# Fitting a minibinder to ribonuclease H

This site on ribonuclease H from Eubacterium poses a mixed chemical problem. Aromatic and aliphatic side chains lie among acidic, basic and polar groups, so a binder must cover greasy surface while offering partners to groups that would otherwise pair with water. The binder here is an 82-residue miniprotein. All structures and binding outcomes below are computed, not measured.

Target sequence: MMEVSLYIDVSGKRIKPGKASFCYVLEYISPAGNTYTKSEIGCMEASGNRLVLSAVIRALRHLKPGCCVTIYTDLHYLESALMLGWLQEWKTDGWTRSDGKEIKNRDLWEQIEQQTKIHNLQVKYTCKSPYTAWMQNEMKNADLEIGQYKELKGQ

Starting binder: MDPSEVMYVELSDEEIKEIAKNPEKYEKKLRKLIKKEYLEARENGEDEVAFILRSEVLPYYLGGTFDIKTGKFKVKKYPKKQ

The two are predicted to dock like this:
């Protein structure tokens, strides 16, 4: 089973949606020790939580089925949903709250739940990774508008 | 549950053991520890915030939610491994 690391950072962590960007680095280290990366920035009108979910979905599209993916983020929302069983509870409850309204980000959570059937997903909380400074600088310099995406060189 | 914010609260292992004995007794302490995020959620008109206490001294994670509009405090235990 292929093991990959997915590093995610965002330019804004607000609860209320606004213009902000995500950046991810998808990293594979071969058995020979060679490092391969794929990176992208996306600019959206979104909450910080929605930015992270969007980054996960876009990054996972690059992978062959059956990867073991460790996701590194400094937002606890994804970590809690995947590691504490909230995602499965939401699915069992029909993606609704007790008042009958849909959970926030239902459209993205349904997609991520499908990805949990294809890949083994783990989340590790981190405020600092090998790519944190690089990702923050690239998002700062990208000068993107809402709806624009930019592929980046690795590292 | 559908929290707008999730906080992992750092406390000593001894504090977590004490809270786990009777979590309802510590509602005020827990609300104070997440005060910034609670107030931000309230200012934005959100419904609830969640917190998690991580500790190696319990066989589970202890967490809960605060309902922003009613002030209701709820506690839940989460398994560490599946």
């Amino acid at each position: 089973m292929m093991e990959v690391s997915l590093y995610i950072d965002v330019s804004g962590k607000r609860i209320k949606p606004g213009k902000a960007s995500f950046c991810y680095v998808l990293e594979y280290i071969s058995p020979a020790g060679n490092t391969y990366t794929k990176s992208e920035i996306g600019c959206m009108e979104a909450s910080g939580n929605r930015l992270v979910l969007s980054a996960v979905i876009r990054a996972l599209r690059h992978l062959k089925p059956g990867c073991c993916v460790t996701i590194y983020t400094d937002l606890h929302y994804l970590e809690s949903a995947l590691m504490l069983g909230w995602l499965q509870e939401w699915k069992t409850d029909g993606w609704t709250r007790s008042d009958g309204k849909e959970i926030k980000n239902r459209d993205l959570w349904e997609q991520i739940e499908q990805q949990t059937k294809i890949h083994n997903l783990q989340v590790k909380y981190t405020c600092k990774s090998p790519y944190t400074a690089w990702m923050q600088n690239e998002m700062k310099n990208a000068d993107l508008e809402i709806g624009q995406y930019k592929e980046l060189k690795g590292q | 549950m559908d929290p707008s914010e999730v906080m992992y609260v750092e406390l000593s292992d001894e504090e977590i053991k004490e809270i786990a004995k009777n979590p309802e007794k510590y509602e005020k302490k827990l609300r104070k520890l997440i005060k910034k995020e609670y107030l931000e959620a309230r200012e934005n008109g959100e419904d609830e915030v969640a917190f998690i206490l991580r500790s190696e001294v319990l066989p589970y994670y202890l967490g809960g939610t605060f309902d922003i509009k009613t002030g209701k405090f709820k506690v839940k235990k989460y398994p560490k491994k599946q």

Each candidate is built from the running best, initially the starting binder, and compared with it. Residues belong to the binder unless marked as the target's.

## Candidate 1

Problem: What follows from Arg54→Asn/Lys76→His, in a loop and strand 4 respectively?

Solution: The candidate scores far below the running best. Arg54 forms a salt bridge with target Glu79, and Lys76 with target Glu89. The variant cannot be placed reliably, so its contacts are unknown, but removing positive charge opposite these acids is a plausible cause.

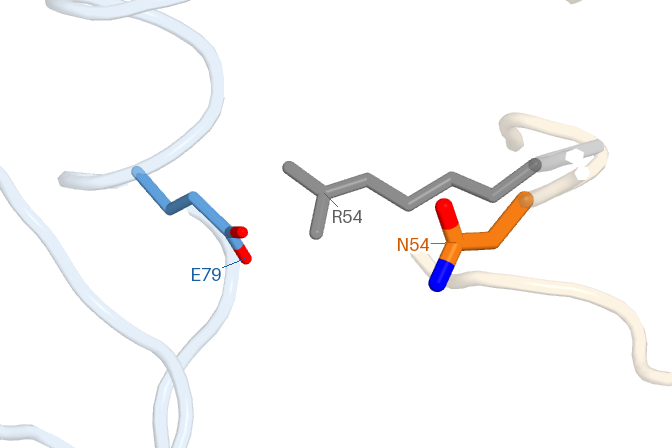
Arg54→Asn is overlaid on the earlier pose near target Glu79, with the old side chain gray, the new one orange and the target blue. These views use one predicted model apiece and draw its polar contacts as dashes; the description keeps to bonds found in a majority of the models.

## Candidate 2

Problem: How does Ser4→Glu/Tyr8→Trp, in the N-terminal loop and strand 1, compare?

Solution: It brings a large predicted loss. Ser4 only grazes the target, while Tyr8 rests against target His76 and Glu79 and hydrogen-bonds to target Ser80. Both replacements add bulk and one adds charge, but without a trustworthy model of the complex neither can be singled out.

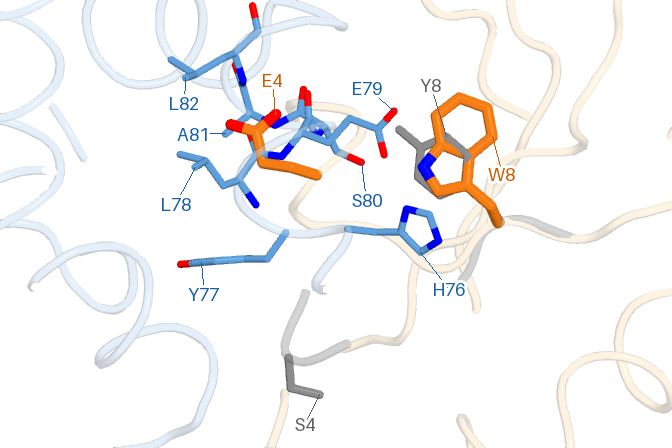
Ser4→Glu/Tyr8→Trp is overlaid on the earlier pose beside target His76, Glu79 and Ser80.

## Candidate 3

Problem: What does Tyr8→Trp/Asn44→Ser do, in strand 1 and helix 2?

Solution: It scores far above the running best, and both swaps are carried forward. Trp8 keeps the tyrosine's contacts, including the hydrogen bond to target Ser80, and also reaches target Leu84. Ser44 settles against target Ile15, which Asn44 only brushes. An indole offers more nonpolar surface while still donating a hydrogen bond, which may suit this patch. Yet Candidate 2 also carries Trp8, so the accompanying swap matters.

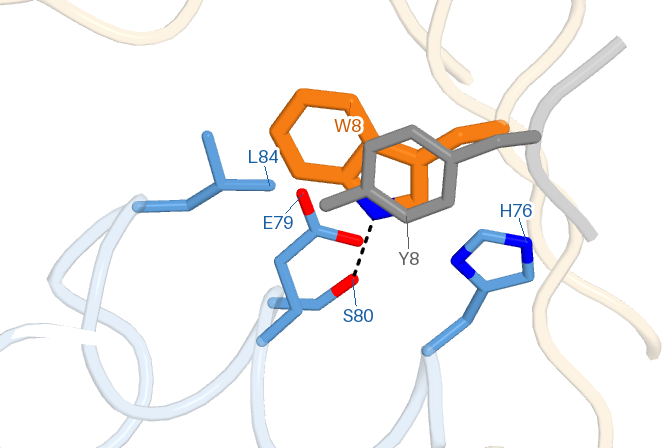
Tyr8→Trp is shown with target His76, Glu79, Ser80 and Leu84.

## Candidate 4

Problem: Glu5→Tyr/Met7→Lys makes strand 1 more positive. What is the effect?

Solution: The result is a predicted gain, and this becomes the running best. Tyr5 touches target Ile15 less than Glu5 does, and Lys7, like Met7, only skims target His76, so their own contacts explain little. Elsewhere, Trp8 gains a backbone hydrogen bond to target His76, Val6 meets target Ser80, and Glu40 replaces Glu46 against target Ile15. The benefit may come from a subtle reseating of the strand.

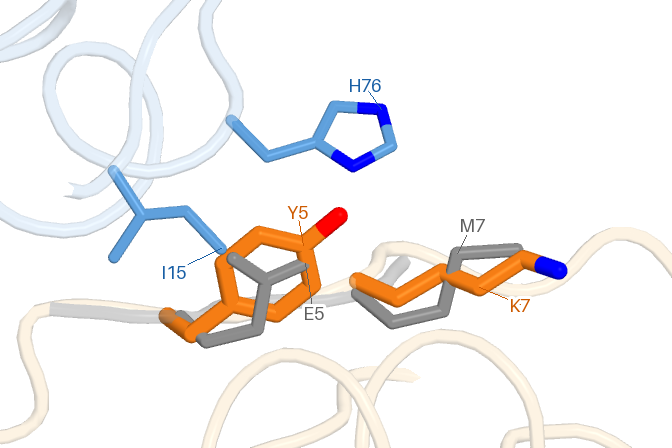
Glu5→Tyr/Met7→Lys appears with target Ile15 and His76.

## Candidate 5

Problem: How does the binder respond to Glu46→Asp/Tyr78→Leu, in a loop and strand 4?

Solution: It scores far below the running best, with no dependable pose. Glu46 lies along target Lys104 and forms a salt bridge with it; Tyr78 contacts target Leu84 and hydrogen-bonds to target Trp86. Aspartate has less reach and leucine lacks a hydroxyl, so either swap could be responsible.

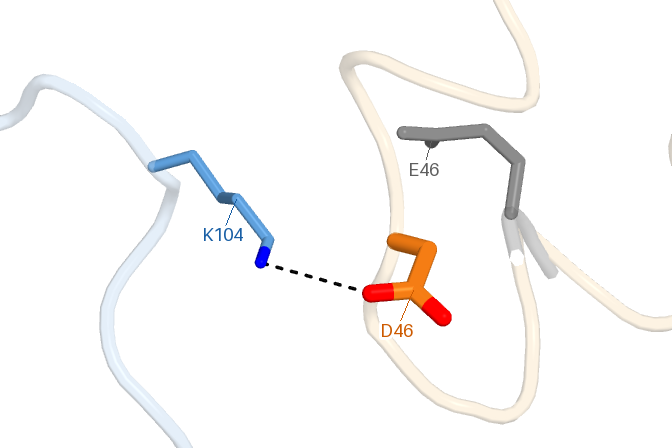
Glu46→Asp is drawn beside target Lys104.

## Candidate 6

Problem: What comes of the loop swaps Ser4→Trp/Asp47→Ser?

Solution: A large predicted loss follows. Trp4 leans on target Tyr77 and Lys104, but Ser4's backbone hydrogen bond to target Asn49 is gone. Ser47 gives up the salt bridge to target Arg97, which Glu46 takes over. Asp2 also loses its hydrogen bonds to target Lys104 and its contact with target Ile103. The new packing apparently fails to repay the disturbed polar network.

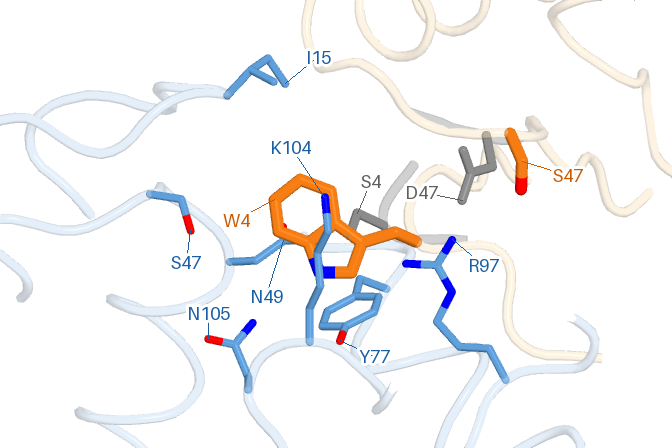
Ser4→Trp/Asp47→Ser is shown among target Asn49, Tyr77, Arg97 and Lys104.

## Candidate 7

Problem: Where does Lys7→Thr/Trp8→Gln, within strand 1, leave the design?

Solution: It scores far below the running best. Position 7 stays marginal to the interface. Gln8 still touches target His76 but loses the backbone hydrogen bond to it, along with tryptophan's contacts to target Glu79, Ser80 and Leu84. A narrow, flexible amide probably cannot cover the surface that a broad ring does.

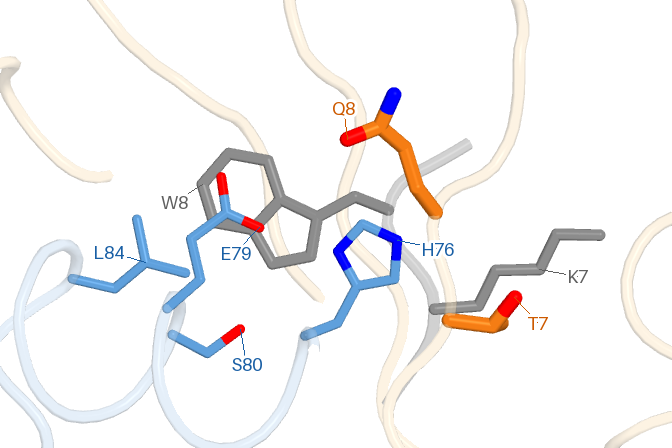
Lys7→Thr/Trp8→Gln appears with target His76, Glu79, Ser80 and Leu84.

## Candidate 8

Problem: What happens with Val6→Ile/Trp8→Tyr, also in strand 1?

Solution: The predicted loss is large, and the binder's placement becomes uncertain. Val6 nestles among target His76, Tyr77, Ser80 and Trp86, where isoleucine's extra carbon might cause crowding. Tyrosine may forfeit Trp8's reach to target Leu84, although the starting binder docks with Tyr8, so that reversal is not an obvious full explanation.

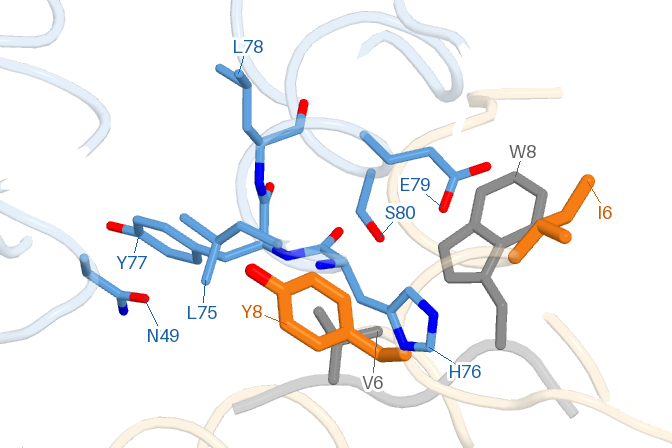
Val6→Ile/Trp8→Tyr is overlaid on the earlier pose near target His76, Tyr77, Glu79 and Ser80.

## Candidate 9

Problem: How does Asp2→Pro/Trp8→Val fare, in the N-terminal loop and strand 1?

Solution: It scores far below the running best and yields no credible complex. Asp2 sits against target Arg97, Ile103 and Lys104, hydrogen-bonding with the last. Proline has neither a carboxylate nor a backbone NH, and valine is much smaller than Trp8, so both attachment points may suffer.

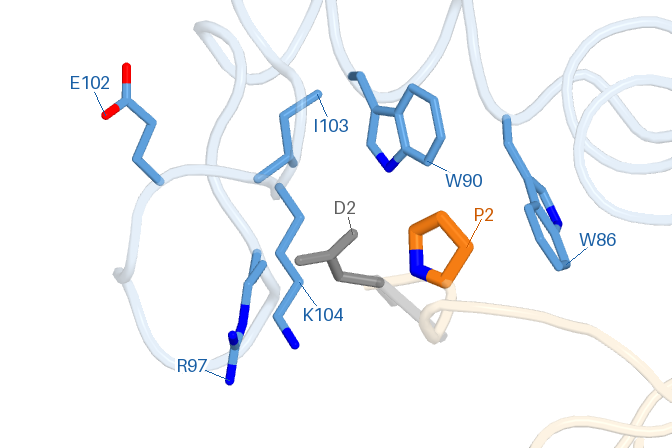
Asp2→Pro is shown near target Arg97, Ile103 and Lys104.

## Candidate 10

Problem: Asp2→Pro/Tyr78→Gln pairs the same loop swap with one in strand 4. What results?

Solution: Again there is a large predicted loss with no reliable pose, even with Trp8 intact. Besides endangering Asp2's hydrogen bonds, the pair removes the ring that meets target Leu84 and the hydroxyl suited to bonding with target Trp86. The share of each swap is unresolved.

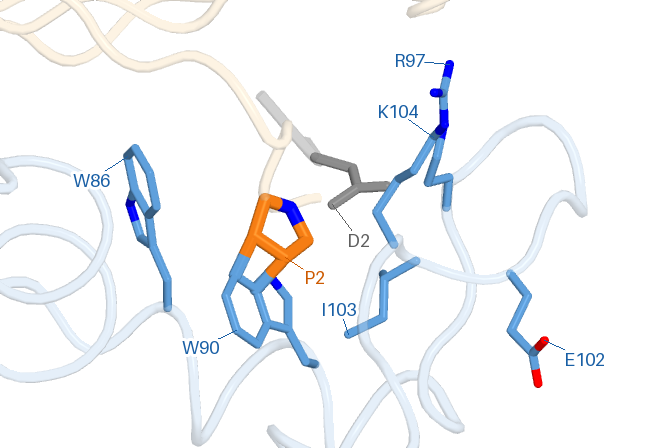
Asp2→Pro is drawn with target Trp86, Trp90, Arg97 and Lys104.

## Candidate 11

Problem: What is the effect of Asp2→Val/Arg54→Asp, in separate loops?

Solution: The candidate scores far below the running best, and its contacts cannot be assigned with confidence. Valine's side chain cannot hydrogen-bond to target Lys104 as Asp2's does. Asp54 would put an acid opposite target Glu79, plausibly turning a salt bridge into repulsion.

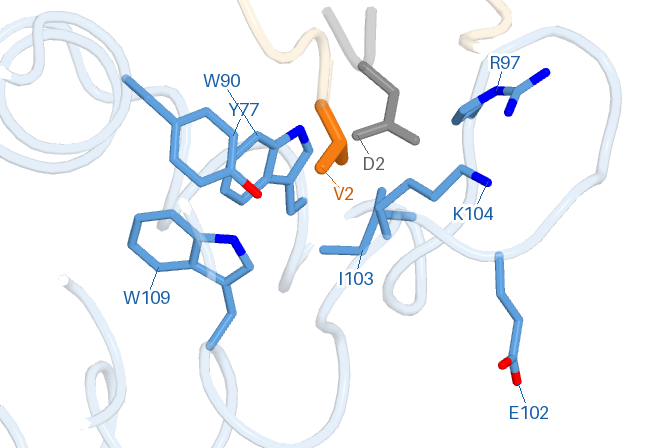
Asp2→Val appears near target Arg97, Ile103 and Lys104.

## Candidate 12

Problem: How does Ser4→Glu/Glu43→Trp, in the N-terminal loop and helix 2, compare?

Solution: It scores about level with the running best and is not carried forward. Glu4 trades a backbone hydrogen bond to target Asn49 for side-chain bonds to target Asn49 and Asn105. Trp43 covers target Ile15 and Lys16, where Glu43 hardly engages. These additions may be offset as Asp2 loses its backbone bond to target Lys104 and Val6 leaves target Ser80. Glu4 and Trp8 coexist here, so Candidate 2's loss seems to depend on the surrounding sequence.

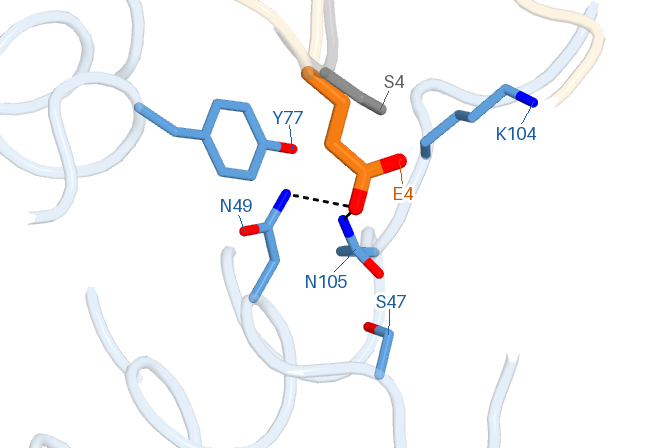
Ser4→Glu is shown with target Asn49, Tyr77 and Asn105.

## Candidate 13

Problem: What follows from the loop swaps Pro3→Ala/Asp47→Asn?

Solution: The candidate scores above the running best and replaces it. Ala3 largely gives up proline's contact with target Trp86. Asn47 exchanges the salt bridge to target Arg97 for hydrogen bonds to target Arg97 and Asp99. A neutral amide both donates and accepts, which may suit neighbours of opposite charge. Asp2 also shifts from target Ile103 and Lys104 to hydrogen-bond with target Ser98, perhaps because alanine frees the loop. Either swap could supply the gain.

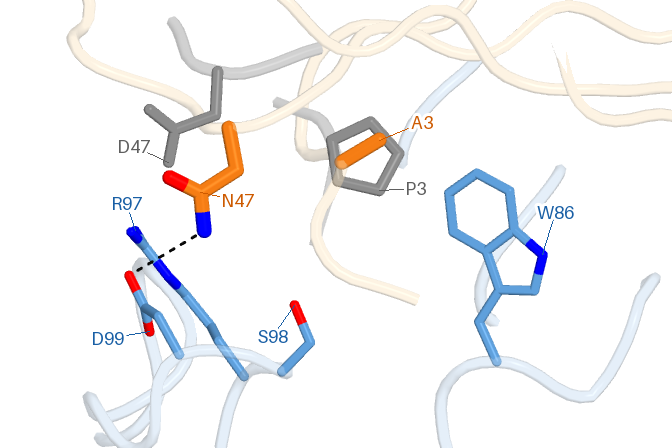
Pro3→Ala/Asp47→Asn appears with target Trp86, Arg97, Ser98 and Asp99.

## Candidate 14

Problem: What does Asn47→Glu/Ala50→Phe do, in a loop and strand 2?

Solution: It produces a large predicted loss. Glu47 restores a salt bridge with target Arg97 but brings negative charge close to target Asp99, and Asp2 leaves target Ser98. Phe50 contacts target Trp86, as alanine already does. Repulsion, excess bulk or both may be to blame.

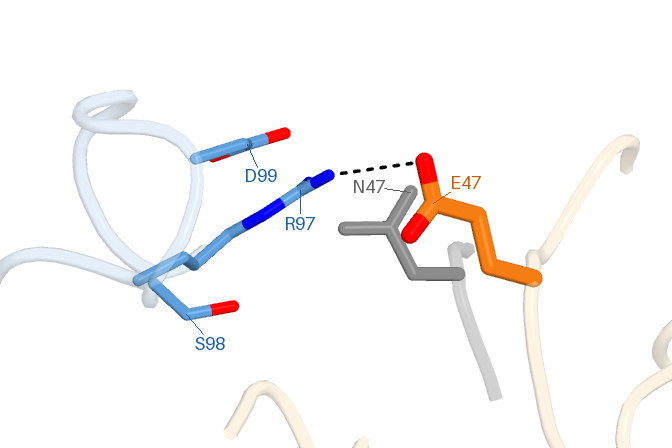
Asn47→Glu is drawn beside target Arg97, Ser98 and Asp99.

## Candidate 15

Problem: How do the loop swaps Ser4→Gly/Asn47→Asp fare?

Solution: The pair scores below the running best. Gly4 retains the backbone hydrogen bond to target Asn49 but loses serine's contact with target Tyr77. Asp47 pairs with target Arg97 while approaching the like charge of target Asp99, and Asp2 again lets go of target Ser98. The echo of Candidate 14 suggests a preference for neutral Asn47, though neither candidate isolates it.

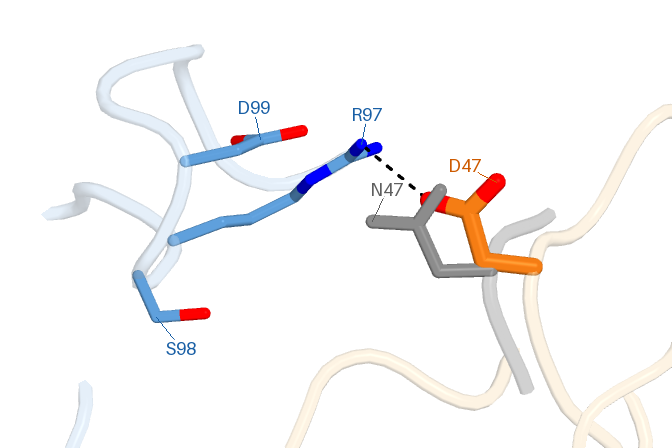
Asn47→Asp is shown with target Arg97, Ser98 and Asp99.

## Candidate 16

Problem: What comes of Trp8→Asn/Glu40→Asp, in strand 1 and helix 2?

Solution: The predicted loss is large. Asp40 preserves the contact with target Ile15, which points suspicion at position 8. Asn8 hydrogen-bonds to target His76 and Glu79 but no longer reaches target Ser80 or Leu84. New polar bonds seem a poor substitute for the indole's coverage.

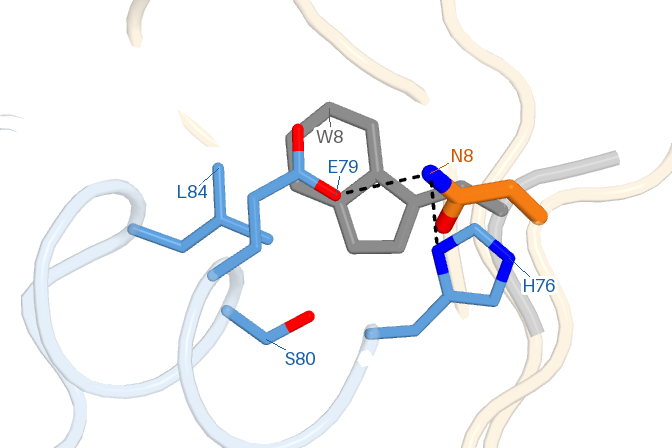
Trp8→Asn appears among target His76, Glu79, Ser80 and Leu84.

## Candidate 17

Problem: What happens with Met1→Ile/Tyr78→Met, at the N-terminus and in strand 4?

Solution: The candidate scores far below the running best. Ile1 keeps its contacts with target Trp86 and Trp90 but drops the backbone hydrogen bond to target Glu89. Met78 touches target Trp86 without tyrosine's hydrogen bond and leaves target Leu84. Ala50 also parts from target Trp86, and Asn47 loses its bond to target Arg97. Hydrophobic character alone appears insufficient here.

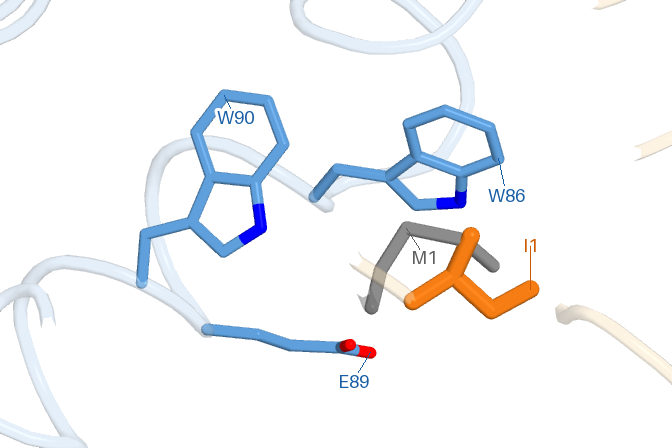
Met1→Ile is drawn with target Trp86, Glu89 and Trp90.

## The resulting design

The overall best is Candidate 13, which scores far above the start and has a confidently predicted interface. It carries Pro3→Ala/Glu5→Tyr/Met7→Lys/Tyr8→Trp/Asn44→Ser/Asp47→Asn.

Final binder: MDASYVKWVELSDEEIKEIAKNPEKYEKKLRKLIKKEYLEARESGENEVAFILRSEVLPYYLGGTFDIKTGKFKVKKYPKKQ

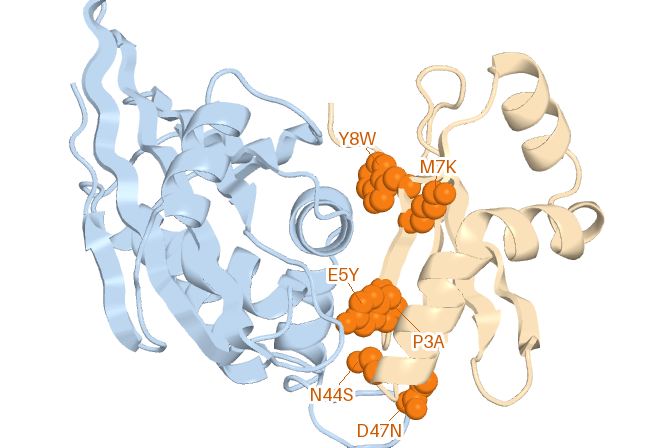
The whole complex shows the target in pale blue and the binder in pale orange, with side chains that differ from the start as orange spheres.

## What this target wants

Because the swaps come in pairs, preferences at single positions are inferences. The predictions favor a broad aromatic hydrogen-bond donor at position 8, with tryptophan spanning target His76, Glu79, Ser80 and Leu84. They also favor Tyr78, whose ring and hydroxyl serve target Leu84 and Trp86. Met1 and the compact Val6 and Ala50 surround target Trp86, while Ile52 and Tyr61, never varied, cover target Leu84.

Around this core, the predictions favor matched polar partners: Arg54 and Lys76 opposite target Glu79 and Glu89, Glu46 opposite target Lys104, Asp2 bonding to target Ser98, and a neutral amide at position 47 between target Arg97 and Asp99. They weigh against small or nonaromatic residues at positions 8 and 78, extra bulk at 6 and 50, nonpolar replacements for Asp2, removal of the basic partners, and an acid placed beside the target's own acids.